# Nanobody variants against an actinomycete pyridoxamine 5'-phosphate oxidase family protein

The target, possibly a single domain of this protein: MSEELFDAAVGIVRAGKYGFLTTLADGHPHTRLVQTMSVDADATVWIGTSPKSRKALDIALHPEVTYAVEDRVGLSYACLYAAAEIIDDPAELNAKWMREFEMFFPDGPTGGDFILLRLRPTAVEVLDFTREIHPAPFGLVPARAERTA

The starting nanobody: EVQLVESGGGLVQPGGSLRLSCAASGFNVRRNLMGWFRQAPGQEREFVALIHDLVGYTDYSDSAKGRFTISRDNAKNTVYLQMNSLKPEDTGVYFCAARLSGQRLSSPTDMPYWGQGTQVTVSS

Structure prediction before any mutation:
Amino acid sequence: MSEELFDAAVGIVRAGKYGFLTTLADGHPHTRLVQTMSVDADATVWIGTSPKSRKALDIALHPEVTYAVEDRVGLSYACLYAAAEIIDDPAELNAKWMREFEMFFPDGPTGGDFILLRLRPTAVEVLDFTREIHPAPFGLVPARAERTA
Amino acid sequence: EVQLVESGGGLVQPGGSLRLSCAASGFNVRRNLMGWFRQAPGQEREFVALIHDLVGYTDYSDSAKGRFTISRDNAKNTVYLQMNSLKPEDTGVYFCAARLSGQRLSSPTDMPYWGQGTQVTVSS
């Protein structure tokens, strides 16, 4: 069950391509649309952003985040609950860099305006009619899985 | 191993200046939340200043604003507190503290790592 839900979340995140990242600041949640850079088989999500962005500041102070991805074609969504890590190590930045990022980060991966957010989820919530993941009452409550440590 | 070592404390007259240093090892000060806290005898440890260099963040307590400046030297992996216009009320032990990226809070005010502290005494 739990491994199945993390696998479903991986599929949904890949299919959705974009997600809503919610961060904590000033006693309130703050949400914005971001593009999923990649997602690993263990459901680790990678997002490229600027160190000057509001989301980077929020995460530096409060690393707990939620990442929600919808896939309308698959009639599905996933919410990932994670602590976000800020990464600016040049080797990791170069390894994740893609040419299409030049439009947003013209000075390149190590130019100082590009960092990675690494989201390692400890819990996921999934509703996915294509995978028959819709606990009772039908469609109103998502399935939930947690990982220990 | 994470270590924080403070230095630069001492005795100074009111109106004087001091610069505190915090040499860090086991992690990079640029990409982590760093701070200065202080504790007067018989009182709880209180927030003085915070910095997260990578995201361009600084913050100061009301008593520190306008008089103290937090900064860093990334090549030396060191954080500084420049203290100007010192007052007797600034007397206490000053601690360097750190919270590493991705560490969950056990409390909003908790810092997992602390130095041993350096004494600052402002007296005529």

The site combines a target helix bearing A56, L57, A60 and L61 with strands and loops that mix hydrophobic I86 with acidic E64, E85 and D88. Nanobody residues L33, H52, V55 and Y57 cover the helix, while L54 sits among target P51, I86, D88 and I115. In CDR1, R30 and R31 form salt bridges with target D88. In CDR3, R99 and S101 hydrogen-bond to the target backbone at L61 and I86 respectively, and R104 lies against target E64 and A83 while hydrogen-bonding to target T122.

Numbering runs sequentially along each chain and follows no antibody scheme. All structures and binding effects here come from computation, not experiment.

## Candidate 1: P108R

P108, in CDR3, has no lasting contact with the target. With arginine there, the design ranks higher and becomes the incumbent. R108 makes no persistent contact either, so the contacts leave the gain unexplained.

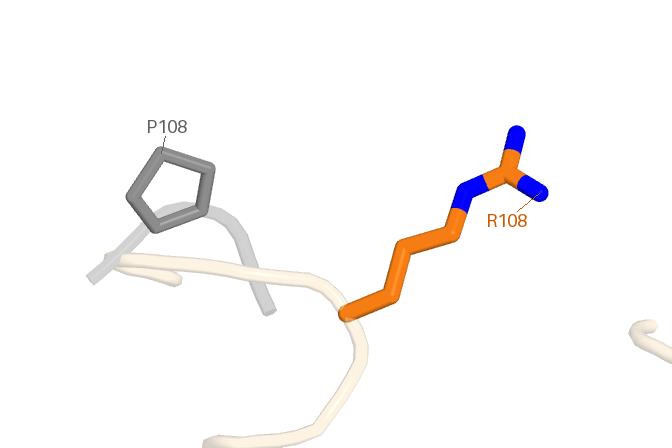
P108R, with the old binder overlaid on the new pose, the old side chain gray and the new orange; target residues, blue in close-ups, are too distant to appear. Dashes in these pictures mark polar contacts in a single prediction; the text counts only contacts that most of the models share.

## Candidate 2: V29I, R31T, T109I

Of these nanobody residues only R31 engages the target, through its salt bridge to D88. Together the swaps are predicted to be neutral, and the incumbent stays. T31 rests against target D88, which suggests that a charge at 31 is dispensable here.

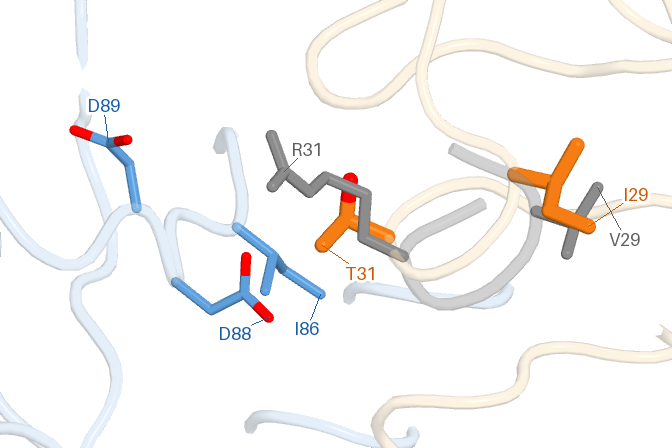
R31T and V29I near target I86, D88 and D89.

## Candidate 3: S101N, L105V

In CDR3, S101 hydrogen-bonds to the backbone of target I86, while L105 has no regular partner. The modelled interface improves, and both swaps are carried forward. N101 keeps the hydrogen bond and also lies against target E85 and I86; V105 grazes target L61, H62 and P63. The larger amide may fill space that serine leaves open, though either swap could be responsible.

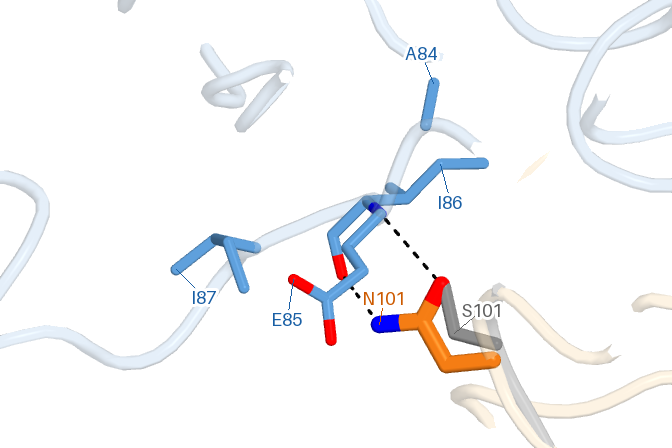
S101N beside target A84, E85, I86 and I87.

## Candidate 4: L33I, L54P, V55D

In the incumbent, L33 touches target L61, L54 now leans on target D88, and V55 covers target A56, L57 and A60. This candidate ranks far lower and is dropped. It has no reliable pose from which to read contacts. Proline may distort CDR2, and aspartate would bring a charge onto a nonpolar patch, but the three effects cannot be separated.

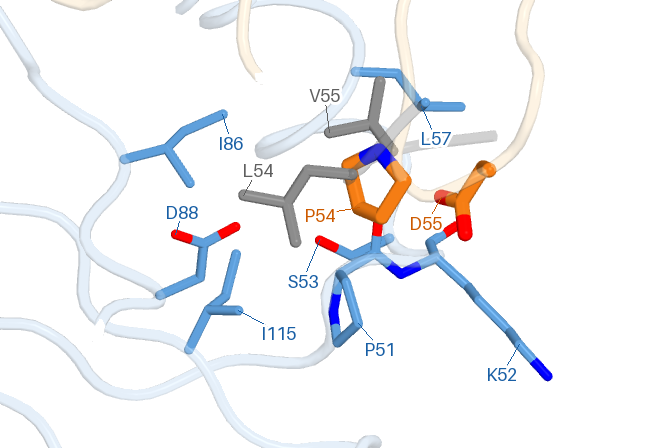
V55D and L54P among target residues including P51, L57, I86 and D88.

## Candidate 5: L54H, Q103V

L54 in CDR2 contacts target D88, and Q103 in CDR3 brushes target P63. The pair is predicted to be strongly deleterious, so the incumbent stands. The nanobody cannot be placed with confidence. A polar ring may fit poorly where leucine sat, although Q103V could share the blame.

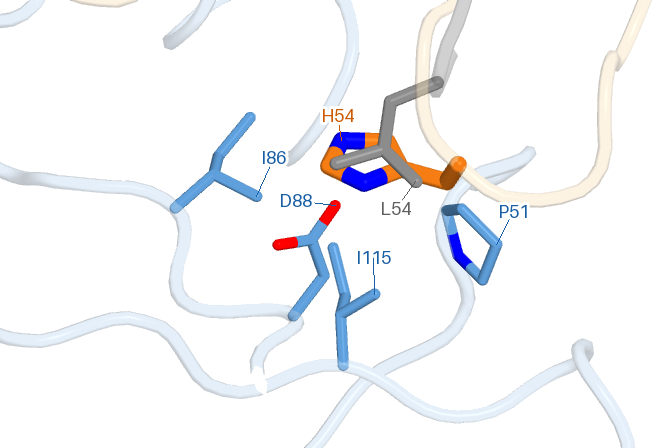
L54H with target P51, I86, D88 and I115.

## Candidate 6: R31S, N101A

The nanobody's R31 lies against target D88 and pairs with its charge; its N101 contacts target E85 and I86, bonding to the latter's backbone. The modelled interface deteriorates sharply, and the candidate is set aside. S31 still hydrogen-bonds to target D88, but A101 only skims the strand. Alanine's side chain cannot make the bond that serine and asparagine offer at 101, a plausible cause that is not isolated from the lost salt bridge.

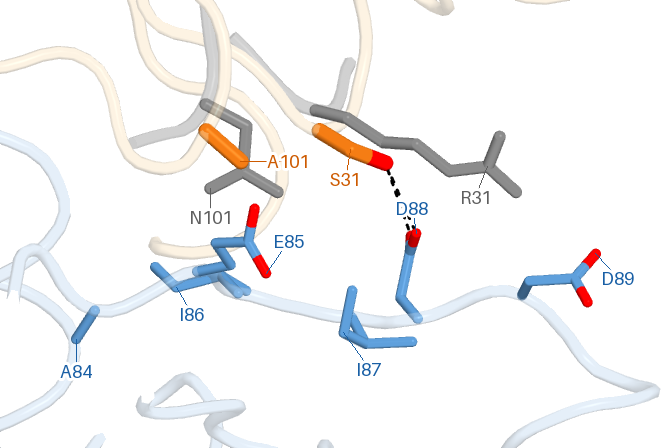
N101A and R31S along the target stretch from A84 to D89.

## Candidate 7: H52N

H52, in CDR2, rests on target A60. Asparagine ranks lower, so histidine stays. N52 hardly reaches that alanine. Elsewhere, nanobody L54 gains contact with target I86, while R31 keeps its salt bridge but loses its close fit against target D88. The imidazole probably fits beside the helix better than a smaller amide does.

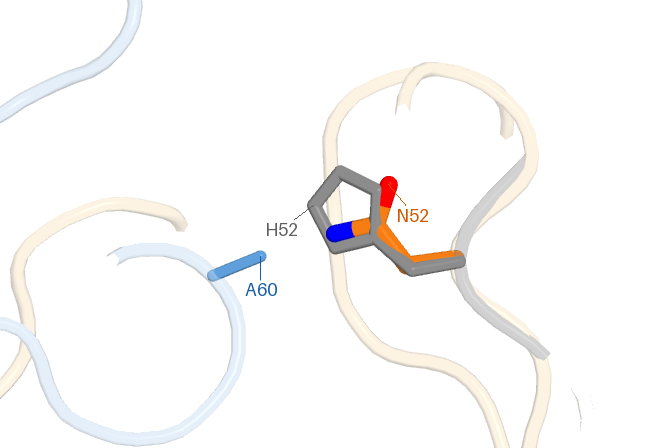
H52N opposite target A60.

## Candidate 8: L54I, V55L, N101Q

On the nanobody, L54 meets target D88, V55 meets target A56, L57 and A60, and N101 meets target E85 and I86. Although conservative, the combination is predicted to be harmful and is not kept.

I54 adds target I86, and Q101 preserves the asparagine's contacts. L55 leaves target A60 and picks up target P51 and I86. Meanwhile nanobody R31 lets go of target D88, and R108 reaches target L61. The longer side chain at 55 may shift how the nanobody sits, but no single swap is shown to be the cause.

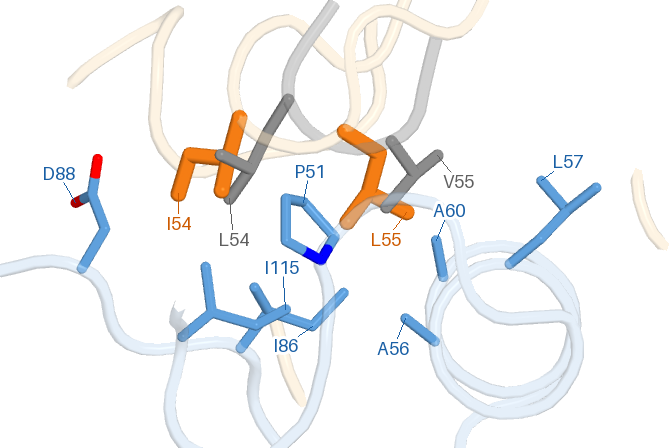
V55L and L54I amid target residues including P51, A56, L57, A60 and I86.

## Candidate 9: N28T

N28 lies in CDR1, with no stable hold on the target. The variant ranks lower, leaving the incumbent in place. T28 has no steady partner either, yet CDR2 rearranges its contacts: L54 trades target D88 for A56, and V55 trades target A56 and A60 for K52. Nanobody R108 also gains target L61. The cost seems indirect, perhaps arising from how this particular set of loops settles.

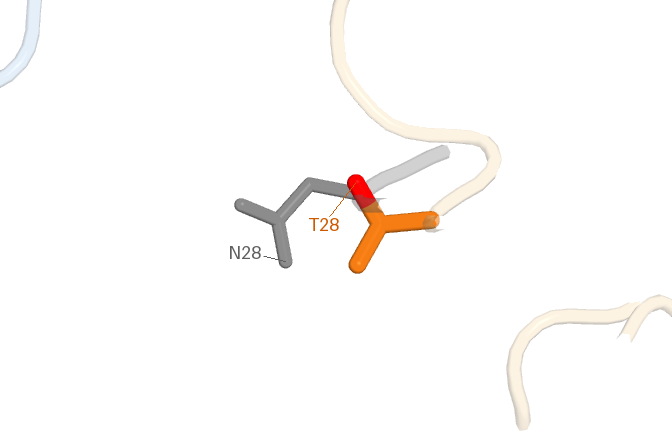
N28T, with no target residue near enough to draw.

## Candidate 10: N28T, R31S, L54I

Nanobody N28 has no lasting target contact, whereas R31 and L54 both touch target D88, the arginine with a salt bridge. The modelled interface improves, and all three swaps enter the incumbent.

I54 spans target I86 and D88, S31 only grazes that aspartate, and T28 remains without a partner. Nanobody R108 now rests on target L61. Each swap has appeared in a lower-ranked candidate, N28T on its own, so context matters. Perhaps the branched isoleucine and a smaller residue at 31 let the loops settle while V55 stays on the target helix.

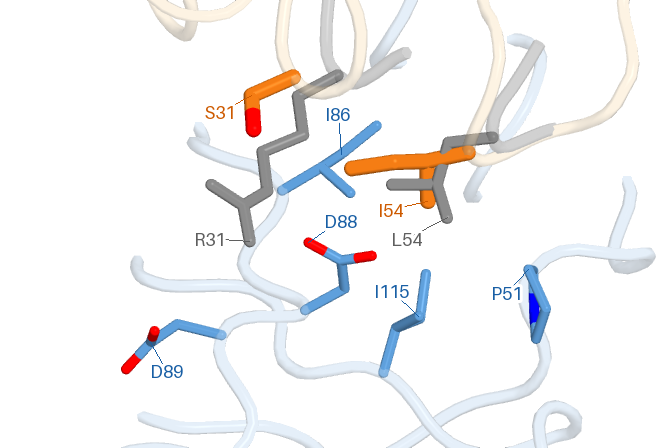
L54I and R31S with target P51, I86, D88, D89 and I115.

## Candidate 11: H52F, Q103V, R108W

The incumbent's H52 sits on target A60, its Q103 brushes target P63, and its R108 lies against target L61. These swaps are predicted to be very harmful, and none is retained. F52 touches target A60 and I86, V103 still brushes target P63, and W108 only skims target L61 and H62. Nanobody L33 and V55 lose target L61 and A60 respectively, so the bulkier rings may be prying the nanobody off the helix.

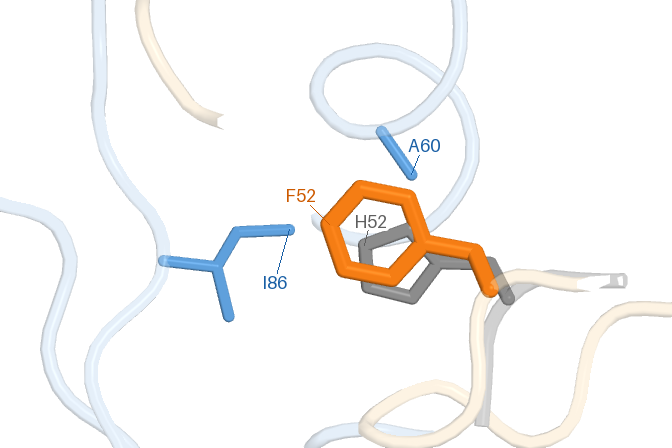
H52F with target A60 and I86.

## Candidate 12: H52D, G102Y

H52 in CDR2 contacts target A60, and G102 in CDR3 passes lightly over target P63, A83, A84 and E85. The candidate ranks far below the incumbent and is discarded. No trustworthy pose emerges. Aspartate may be costly to bury against alanine, and tyrosine may find no room where glycine lay; either could be enough.

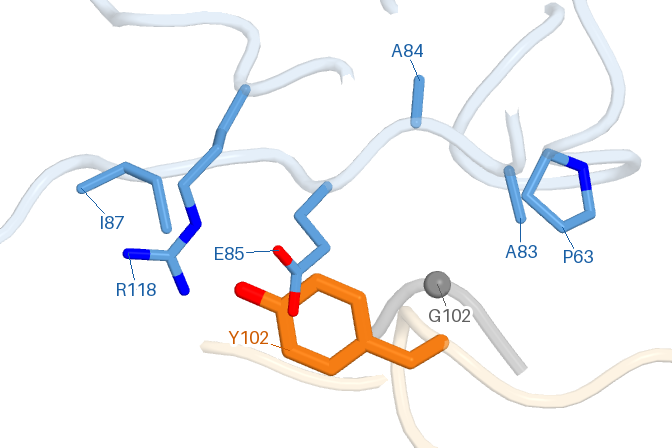
G102Y overlaid on the earlier design's pose, near target P63, A83, A84, E85, I87 and R118.

## Candidate 13: R30Y, R108Y

Nanobody R30 forms a salt bridge with target D88, and R108 leans on target L61. With both as tyrosine the modelled interface deteriorates, so the arginines stay. Y30 touches and hydrogen-bonds to target D88, and Y108 keeps the leucine contact. With serine already at 31, losing the remaining charge pair to that aspartate is a likely cost, though R108Y may contribute.

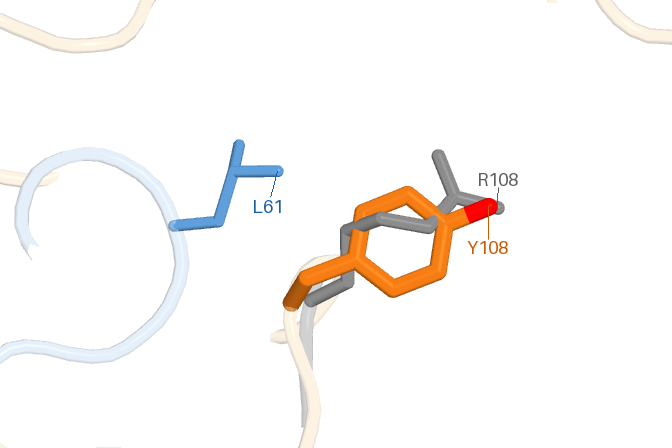
R108Y beside target L61.

## Candidate 14: H52N

This swap now falls on the incumbent carrying T28, S31 and I54, where H52 still rests on target A60. It is predicted to be strongly deleterious and is not adopted. N52 maintains the alanine contact this time, but nanobody L33 loses target L61. Since asparagine fares worse in both backgrounds, histidine probably helps position its neighbours as well as touching the helix.

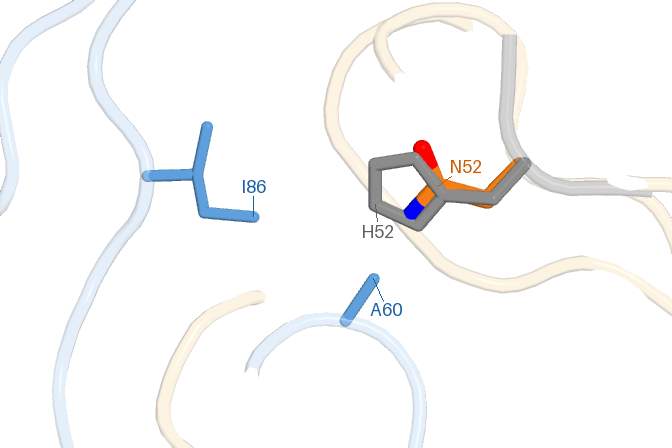
H52N near target A60 and I86.

## Candidate 15: D53E

D53, in CDR2, has no consistent target partner. Glutamate is predicted to be neutral, and the incumbent is unchanged. E53 likewise makes no lasting contact, which may be why it is tolerated. Nanobody L33 and R108 both lose target L61 without evident cost, a reason not to read too much into any one lost contact.

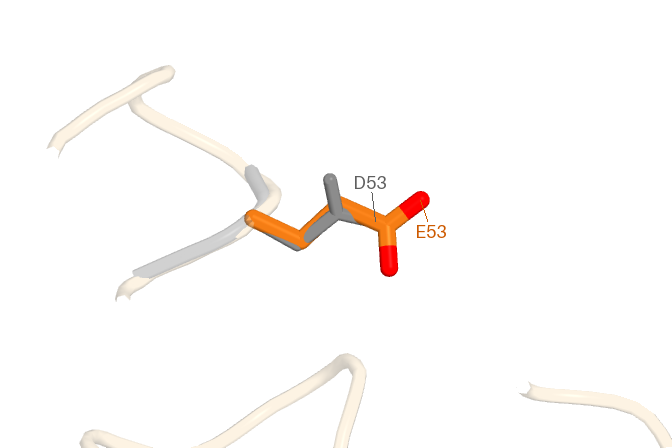
D53E, with no target residue within drawing range.

## The final design and what the target wants

Candidate 10 is the best overall: EVQLVESGGGLVQPGGSLRLSCAASGFTVRSNLMGWFRQAPGQEREFVALIHDIVGYTDYSDSAKGRFTISRDNAKNTVYLQMNSLKPEDTGVYFCAARLNGQRVSSRTDMPYWGQGTQVTVSS

It carries N28T, R31S, L54I, S101N, L105V and P108R and ranks far higher than the start. Its interface is predicted with moderate confidence.

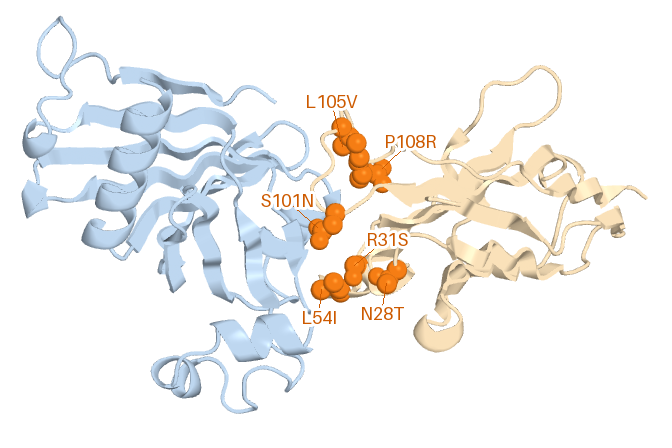
The whole final complex, with the target pale blue, the nanobody pale orange and side chains that differ from the start as orange spheres.

The predictions favor a close, largely nonpolar cover for the target helix: nanobody L33 and R108 on target L61, Y57 on target L57 and L61, V55 on target A56 and A60, and H52 on target A60. Histidine at 52 has direct support from single swaps, as does arginine over proline at 108. Beside the helix, they favor an aliphatic residue at 54, with isoleucine reaching target I86 when accompanied by T28 and S31.

Around this core, the favored design pairs R30 with target D88 and R104 with target E64, while position 31 can do without a charge. R99 and N101 hydrogen-bond to the target backbone. Nanobody Y57, R99 and R104 are never varied, so their roles rest on modelled contacts alone.

The predictions disfavor replacing H52. More tentatively, because these swaps come in groups, they argue against proline or histidine at 54, charge or extra length at 55, alanine at 101, bulk at G102, valine at 103, and aromatic rings in place of R30 or R108. They also favor judging swaps in combination, since one that is harmful alone can belong to the highest-ranked design.